# Fitting a minibinder to a pentapeptide repeat protein

An exposed strand offers backbone groups that need hydrogen-bond partners, aromatic rings invite greasy cover, and charged loops are costly to strip of water. One site on a pentapeptide repeat-containing protein from Nitratireductor posed all three problems to a 78-residue minibinder.

Target sequence: MKAADIRALIAVPWQHGACVDLSGVVCEGRLDLGGLDITGVNFSGASFPDGIDATRARFLGVSWFSGADFGSTAGFTNALFANDARFEKTVFAAEALFSGAEFRGIARFDQAGFQMGVDFQEIACYGNFSIHGARMDRKASFRRAEWLGGLWCEAVRLPESADFSETQVHGRLWLRRAFVGSAKLESSSFALSYGYAYS

Starting binder: KVKFNSSKYFKYNVESLFKRIVVFLERLASGDYDEDDVQNQFESIQEILSLMSKEELEELIKLLKKFFKENGFDFFFR

Modelled complex:
């Protein structure tokens, strides 16, 4: 399915509960959603060989990318996810850019693979944010990230260079088997943390 | 192992907590939410409120009163 046709289906007014089923779609060309309002969408198992540009996009409904793959840059810089954002088992073969993104509900990256750099700096997540079992192979920045509904890091594998400067975690912090390089990820790795930590 | 991280290392921005509460209320008003996640958001807000000083709570209440005055109770029924 051509990127322009996918955009036409999902850059439409969102109504409560609306979710366009594009599961397993192969996106032909780079999907450009920059600055657009996006209805609920199911991209589970979808393929984006040329990546996505969703800079400042507003995902007003659910956004399901579970098991999707991005062959080129996946850009969500300054995007808004007003409802659940699910990226479980998603493969980012190139850069993954979430700088300044706001997650108003759940944000799940469970078992996601980030094969190149990932940028989560300056995100704010009001629901549960999970990187349970995720792997980040190269660079990872969380600088100034705010996890306001807890952070689930169990079994995460982060690069030694991971940047946690000026981070805040509020709520439950799950750290069992979480590693930054060969070192354990601990509550003290974050600039601020409030609430129970489970290690 | 369970450890509680203390408020003595945290100074709250009342405006940030105000925004968290507004975002939570907007999510409830949407009617399109995961109940377990909303419960977790609520519990997180309660935990932070329990750590605030009287002065911080008074400032937060002032912001909330203004928000409800400007938006009314209709906000919850939309």
């Amino acid at each position: 399915m051509k990127a322009a046709d996918i955009r036409a289906l999902i850059a439409v007014p969102w109504q409560h509960g609306a979710c366009v089923d594009l599961s397993g779609v192969v996106c032909e060309g780079r999907l450009d959603l920059g600055g657009l309002d996006i209805t609920g969408v199911n991209f589970s198992g979808a393929s984006f060989p040329d990546g996505i540009d969703a800079t400042r996009a507003r995902f007003l409904g659910v956004s399901w990318f579970s098991g999707a793959d991005f062959g080129s840059t996946a850009g969500f810089t300054n995007a808004l996810f007003a409802n659940d954002a699910r990226f479980e088992k998603t493969v980012f073969a190139a850069e993954a850019l979430f700088s300044g993104a706001e997650f108003r509900g759940i944000a799940r990256f469970d078992q996601a693979g980030f094969q190149m750099g990932v940028d989560f700096q300056e995100i704010a997540c009001y629901g549960n944010f999970s990187i349970h079992g995720a792997r980040m192979d190269r660079k990872a920045s969380f600088r100034r990230a705010e996890w306001l509904g807890g952070l689930w890091c169990e079994a995460v594998r982060l690069p030694e260079s991971a940047d946690f400067s000026e981070t805040q975690v509020h709520g439950r912090l799950w750290l069992r088997r979480a590693f930054v390089g060969s070192a354990k990820l601990e509550s003290s790795s974050f600039a601020l943390s409030y609430g129970y930590a489970y290690s | 192992k369970v450890k509680f991280n203390s408020s003595k290392y945290f100074k709250y921005n009342v405006e940030s907590l105000f925004k968290r509460i507004v975002v939570f209320l907007e999510r409830l008003a949407s009617g399109d939410y995961d109940e377990d996640d909303v419960q977790n958001q609520f519990e997180s807000i309660q935990e932070i409120l329990s750590l605030m000083s009287k002065e911080e709570l008074e400032e937060l209440i002032k912001l909330l009163k203004k928000f409800f005055k400007e938006n009314g109770f209709d906000f919850f029924f939309r």

The starting binder laid its first strand along target Gly195 to Ser199, while two helices and their connecting loop reached across target Tyr126, Arg104 and His16. Every structure and every effect on binding described here was computed, not measured. At each step, a script made one or more swaps in the best design so far.

## The helices and the paired strand

The first step was S30Q, at a serine in the binder's first helix that only grazed target His16. Predicted binding was preserved, and the swap was not kept. The longer glutamine found no lasting partner, which suggested that this position contributed little to the interface.

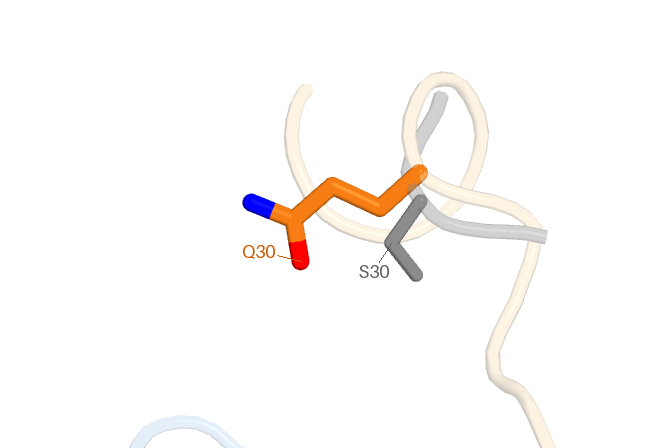
S30Q, with the old side chain gray and the new one orange; target residues, blue in the close-ups, are too distant to appear here. These views use one predicted model apiece and draw its polar contacts as dashes; a bond that most other predictions lack is treated as absent in the text.

Binder Leu51, in the second helix, lightly touched target Tyr194. Following L51I, the binder was expected to hold the target about as tightly as before, so leucine stayed. Isoleucine rested more fully against the ring, but trading one greasy side chain for its isomer apparently mattered little.

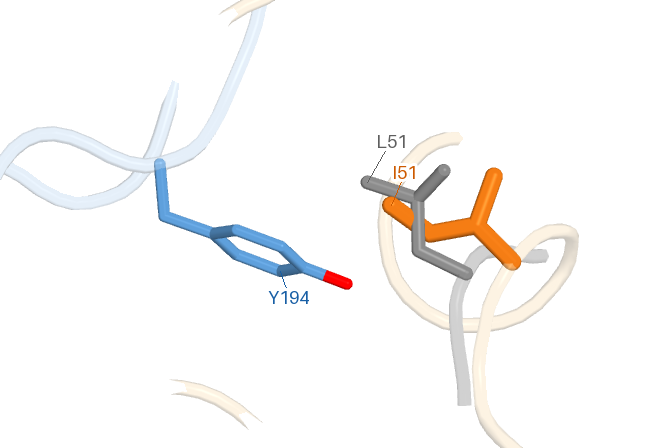
L51I beside target Tyr194, with the old binder overlaid on the new pose.

Next came V2W+F10Y+K19Y. Binder Val2 had nestled against target Tyr196 and Tyr198, binder Phe10 had no regular partner, and binder Lys19 brushed target Tyr126. The computed outcome was a steep decline, and the set was discarded. No reliable bound arrangement emerged, so new contacts could not be read. Tryptophan may have crowded the paired strand, but either tyrosine could also have contributed.

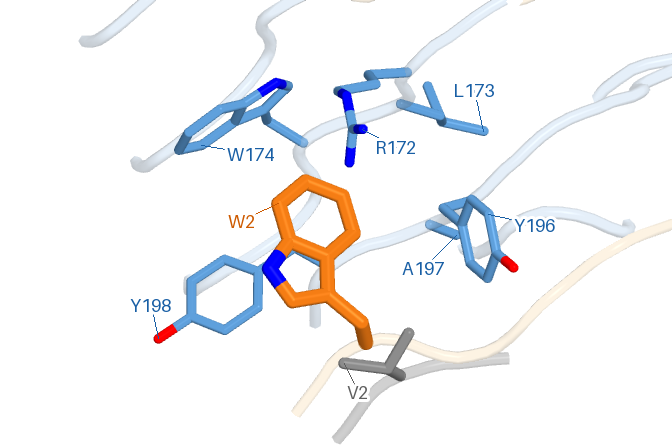
V2W among target Arg172, Leu173, Trp174 and Tyr196 to Tyr198.

## Across the polar face

E26K reversed the charge of a first-helix glutamate that formed a salt bridge with target Arg104. The swap looked neutral for predicted binding and was not retained. The lysine made no persistent contact, while binder Tyr12 gained a hydrogen bond to target Gln168. That bond may have compensated, or the bridge may have been worth little, as is common where water competes for both charges.

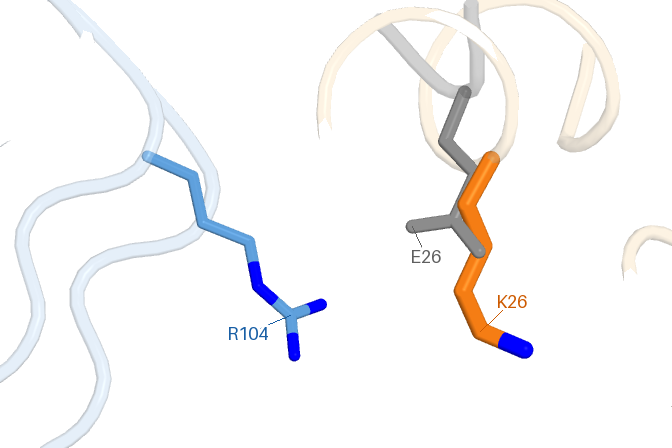
E26K near target Arg104.

Y9F+F10Y+D32E altered binder Tyr9, which skimmed target Leu192, and its unengaged neighbour Phe10. It also lengthened binder Asp32, a loop residue lying against target Trp14 and His16. This variant was predicted to bind much like the starting design, which remained in place. The new Tyr10 settled on target Leu192 as binder Phe9 let go. The glutamate still lay against both target rings and bonded to the backbone of target Gly17, so these conservative swaps seemed to exchange comparable contacts.

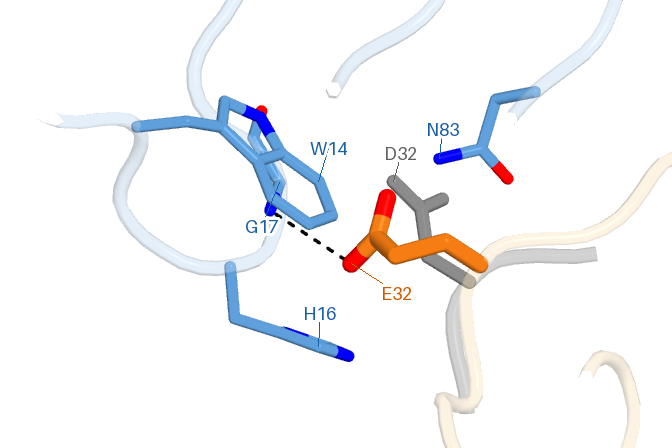
D32E with target Trp14, His16, Gly17 and Asn83.

Y12K replaced a first-helix tyrosine that just reached target His170. The mutant's modelled binding was enhanced, and it became the best design so far. The lysine made only glancing contact with target Gln168, His170 and Leu192. A flexible chain may have fitted there more easily than a rigid ring, but the contacts did not explain the gain.

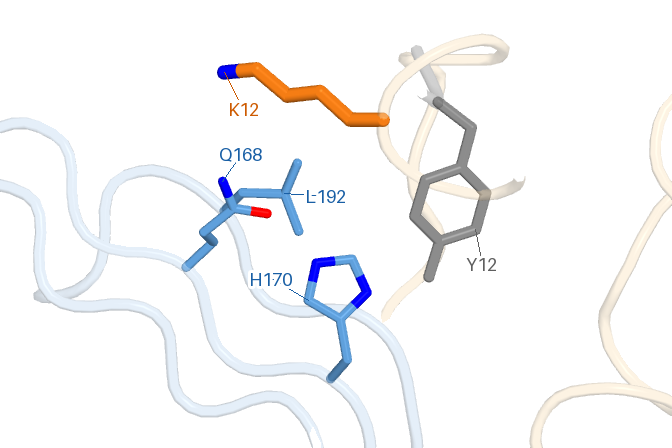
Y12K near target Gln168, His170 and Leu192.

## The strand tip and the loop between the helices

With Lys12 carried forward, K1V changed the binder's first residue, whose backbone bonded to that of target Ser199. After this swap, the binder was expected to bind less tightly, and lysine stayed. Valine preserved the backbone bond, but binder Val2 lost target Tyr196 and binder Asn5 lost its bond to target Ser187. Although valine generally suits strands, here it seemed to disturb how the neighbouring residues sat.

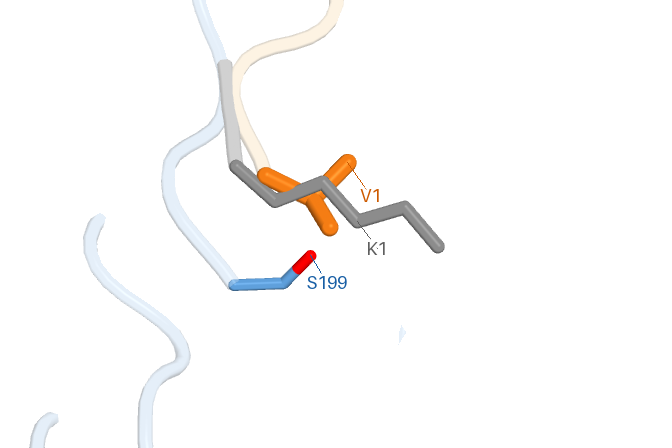
K1V beside target Ser199.

D32L+L60I combined a loop swap with one at binder Leu60, a third-helix residue without a stable target contact. By then, binder Asp32 lay against target Trp14 and hydrogen-bonded with target His16, Gly17 and Asn83. The result was a large drop in predicted binding, and neither swap was kept. The new Leu32 retained only the tryptophan contact, and Ile60 remained unengaged. Loss of the polar network was the likelier cause, though the swaps were not tested separately.

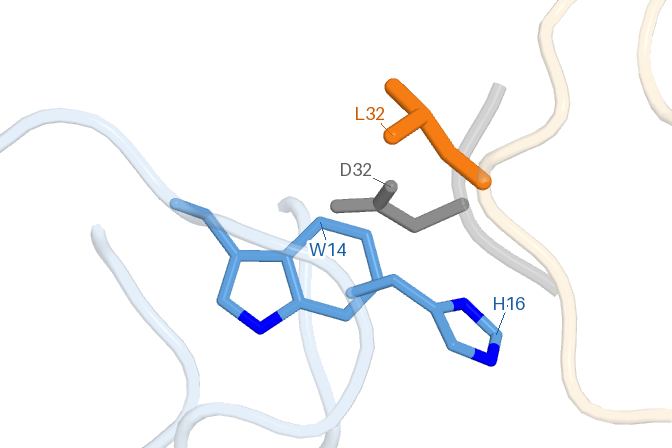
D32L with target Trp14 and His16, the old binder overlaid on the new pose.

## Around the target's tyrosine-rich strand

N13L put a hydrocarbon side chain in place of a first-helix asparagine resting on target Tyr194. It appeared to hurt binding in the prediction and was dropped. Leucine kept that contact and added target His170, while binder Arg27 lost touch with target Gly105. The contacts gave no clear reason for the decline, a reminder that touching more of the target need not mean fitting it better.

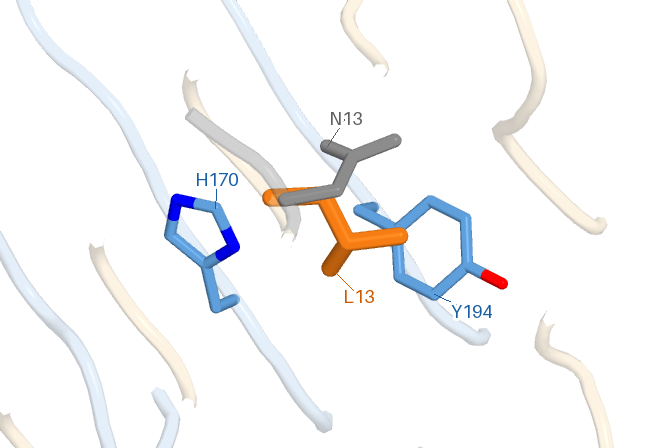
N13L with target His170 and Tyr194.

F4L+Y9D removed two binder rings: Phe4 in the strand, which leaned on target Tyr196, and Tyr9 in the following loop, which leaned on target Leu192. The variant was a stronger predicted binder and became the best design so far. The aspartate had no steady partner, but the leucine met target Leu173, Ser187 and Ser193 through Ala197. Binder Leu4 now paired with the backbone of target Gly195, and binder Val2 with that of target Ala197, suggesting that the strand had slid by one residue. The smaller side chain may have allowed a snugger fit, but the credit belonged to the pair.

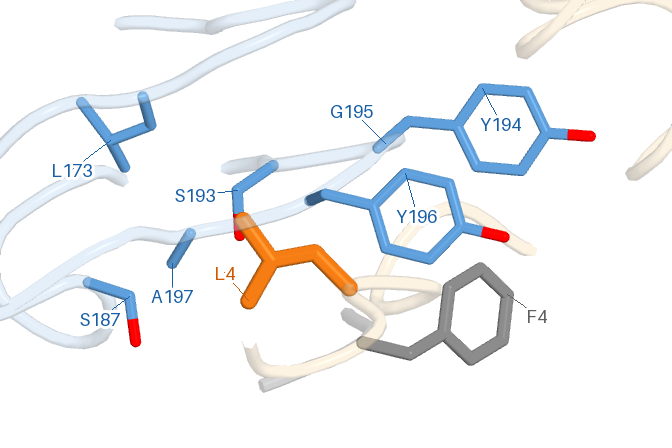
F4L among target Leu173, Ser187 and Ser193 to Ala197.

V2S+S7R+K19L was built on that design. Binder Val2, Ser7 and Lys19 respectively paired with target Ala197, rested on target Leu192 and grazed target Tyr126. The mutant's computed binding was greatly diminished, and it was set aside. All three replacements kept those contacts, yet the binder's distant Gly31 and Asp32 lost their hydrogen bonds to target His16. The whole binder may have shifted, though no single swap could be blamed.

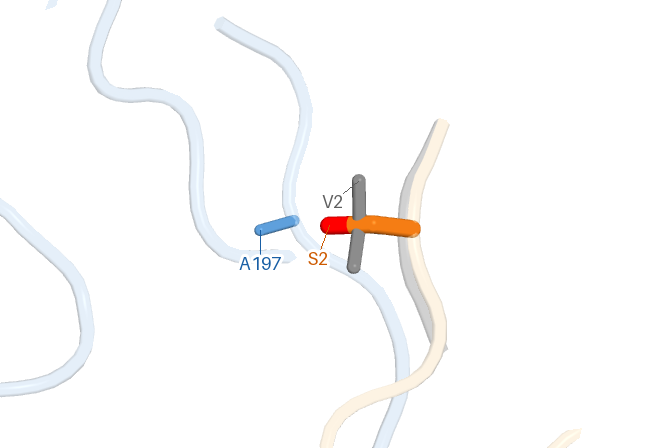
V2S beside target Ala197.

## The second helix and the flanking contacts

Q41R+I48V changed the second helix. Binder Gln41 had lain against target Gly127 and bonded to the backbone of target Gly149, while binder Ile48 covered target Gly171 and Tyr194. Following these swaps, binding was expected to be far weaker, and both were rejected. Arginine stayed on target Gly127 but bonded to the backbone of target Arg104, valine kept only the tyrosine, and the loop's bonds to target His16 disappeared again. Glycines allow a close approach, so lengthening one side chain while shortening another may have tilted the helix.

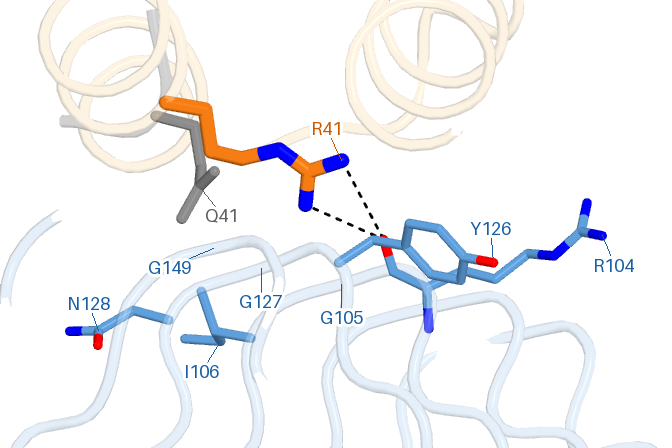
Q41R among target Arg104 to Ile106, Tyr126 to Asn128, and Gly149.

N5L+S7I made two polar binder residues greasy: Asn5 in the strand, then touching target Tyr194, and Ser7 in the loop, touching target Leu192. The modelled outcome was a decline, so the pair was not adopted. Leucine lay along target Ser187 and Ser193 to Ala197, isoleucine met target Tyr194, and the strand returned to its original pairing. In that arrangement asparagine had been able to hydrogen-bond to target Ser187, which a leucine side chain cannot do, and this may have been part of the cost.

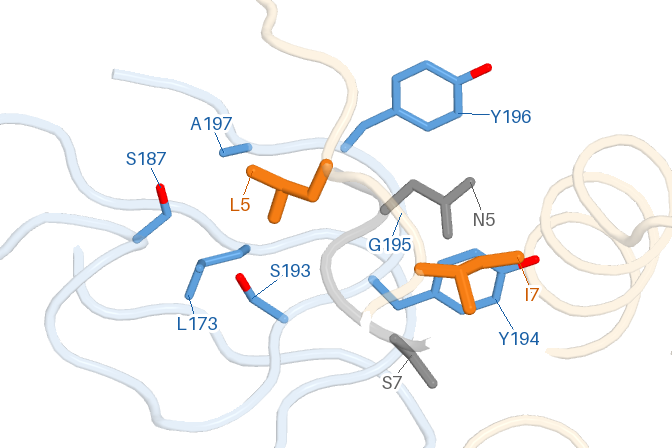
N5L+S7I with target Leu173, Ser187 and Ser193 to Ala197.

## The binder's loops and their neighbours

G31S+D37A involved binder Gly31, whose backbone bonded to target His16, and second-helix Asp37, which sat on target Ile106 near the like charge of target Asp84. The pair seemed to hurt predicted binding badly and was discarded. Serine merely brushed target His16, binder Asp32 lost its own bond to that histidine, and alanine no longer reached target Ile106. Any relief of repulsion was apparently outweighed, perhaps because the loop needed glycine's backbone freedom or the helix needed the lost packing.

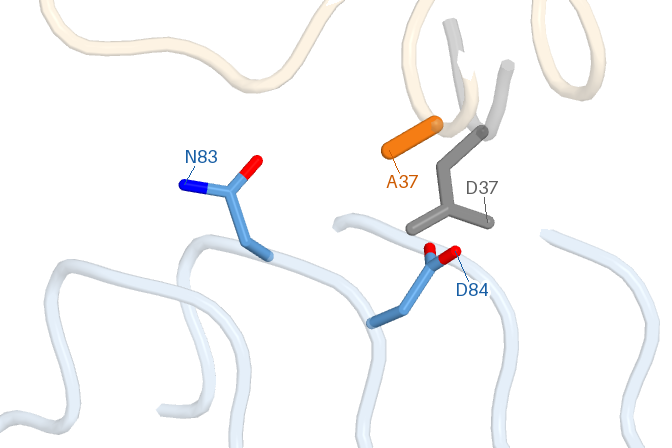
D37A near target Asn83 and Asp84, the old binder overlaid on the new pose.

K3T+S6K+S16G spanned the binder's strand, first loop and first helix. Its Lys3 had lain on target Tyr196, its Ser6 had bonded to the backbone of target Ser193, and its Ser16 had touched target His170. The variant was predicted to bind more strongly than the best design so far, and all three swaps were kept. Threonine paired with the backbone of target Ala197, lysine lay on target Tyr194, and glycine faintly touched target Leu148 and His170. The strand regained its starting alignment, but it had also done so with N5L+S7I, so alignment alone was no explanation. Threonine's preference for strands, lysine's cover of the ring or the room left by glycine could each have helped.

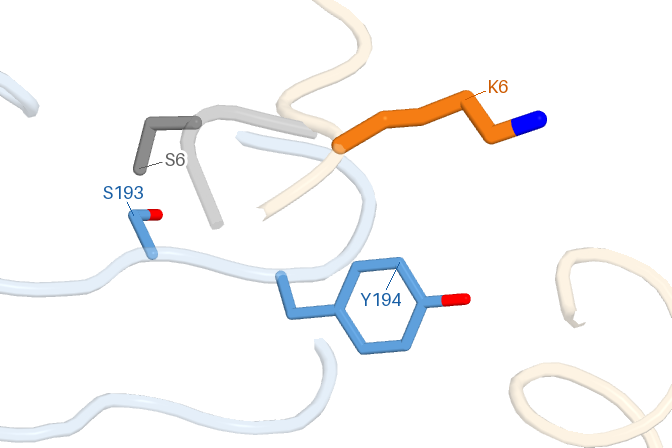
S6K beside target Ser193 and Tyr194, the old binder overlaid on the new pose.

## The whole interface

The best design overall carried Y12K, F4L+Y9D and K3T+S6K+S16G. Its predicted binding was far better than that of the start, and its interface was modelled with confidence.

Final binder: KVTLNKSKDFKKNVEGLFKRIVVFLERLASGDYDEDDVQNQFESIQEILSLMSKEELEELIKLLKKFFKENGFDFFFR

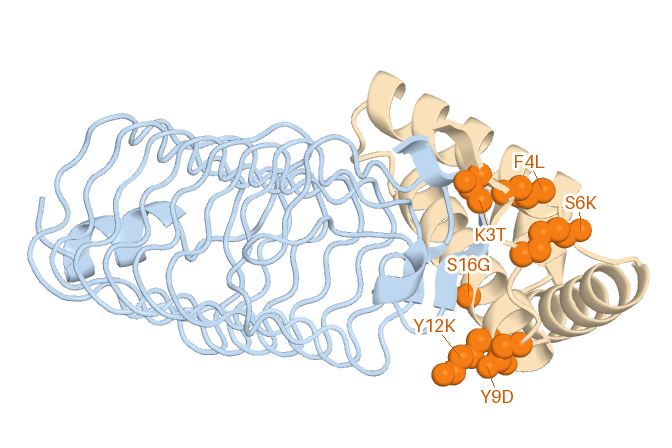
The final complex, with the target pale blue, the binder pale orange and the side chains that differ from the start as orange spheres.

The predictions favored a binder strand paired through positions 1, 3 and 5 with target Ser199, Ala197 and Gly195. Between these, modest hydrophobic side chains, binder Val2 and Leu4, met the target's tyrosines, while binder Asn5 bonded to target Ser187 and Ser193. Target Tyr194 was surrounded by both polar and greasy binder residues, including Lys6, Asn13, Ile48 and Leu51. At binder position 12, lysine was preferred to tyrosine.

Across the site, the predictions favored binder Gly31 and an acidic residue at 32 against target Trp14 and His16, with binder Asp37 and Gln41 seating the second helix. Binder Arg20 bonded to the target backbone, though it was never varied, whereas the salt bridge from binder Glu26 appeared dispensable.

They disfavored valine at binder position 1 and leucine at 13. On the less certain evidence of combined swaps, they also argued against greasy replacements at 5, 7 and 32, tryptophan or serine at 2, loss of Lys19, and resizing the side chains at 31, 37, 41 and 48. Overall, the predictions favored moderate hydrophobic cover for this target's rings, with polar partners kept for its serines and histidine-bearing loop.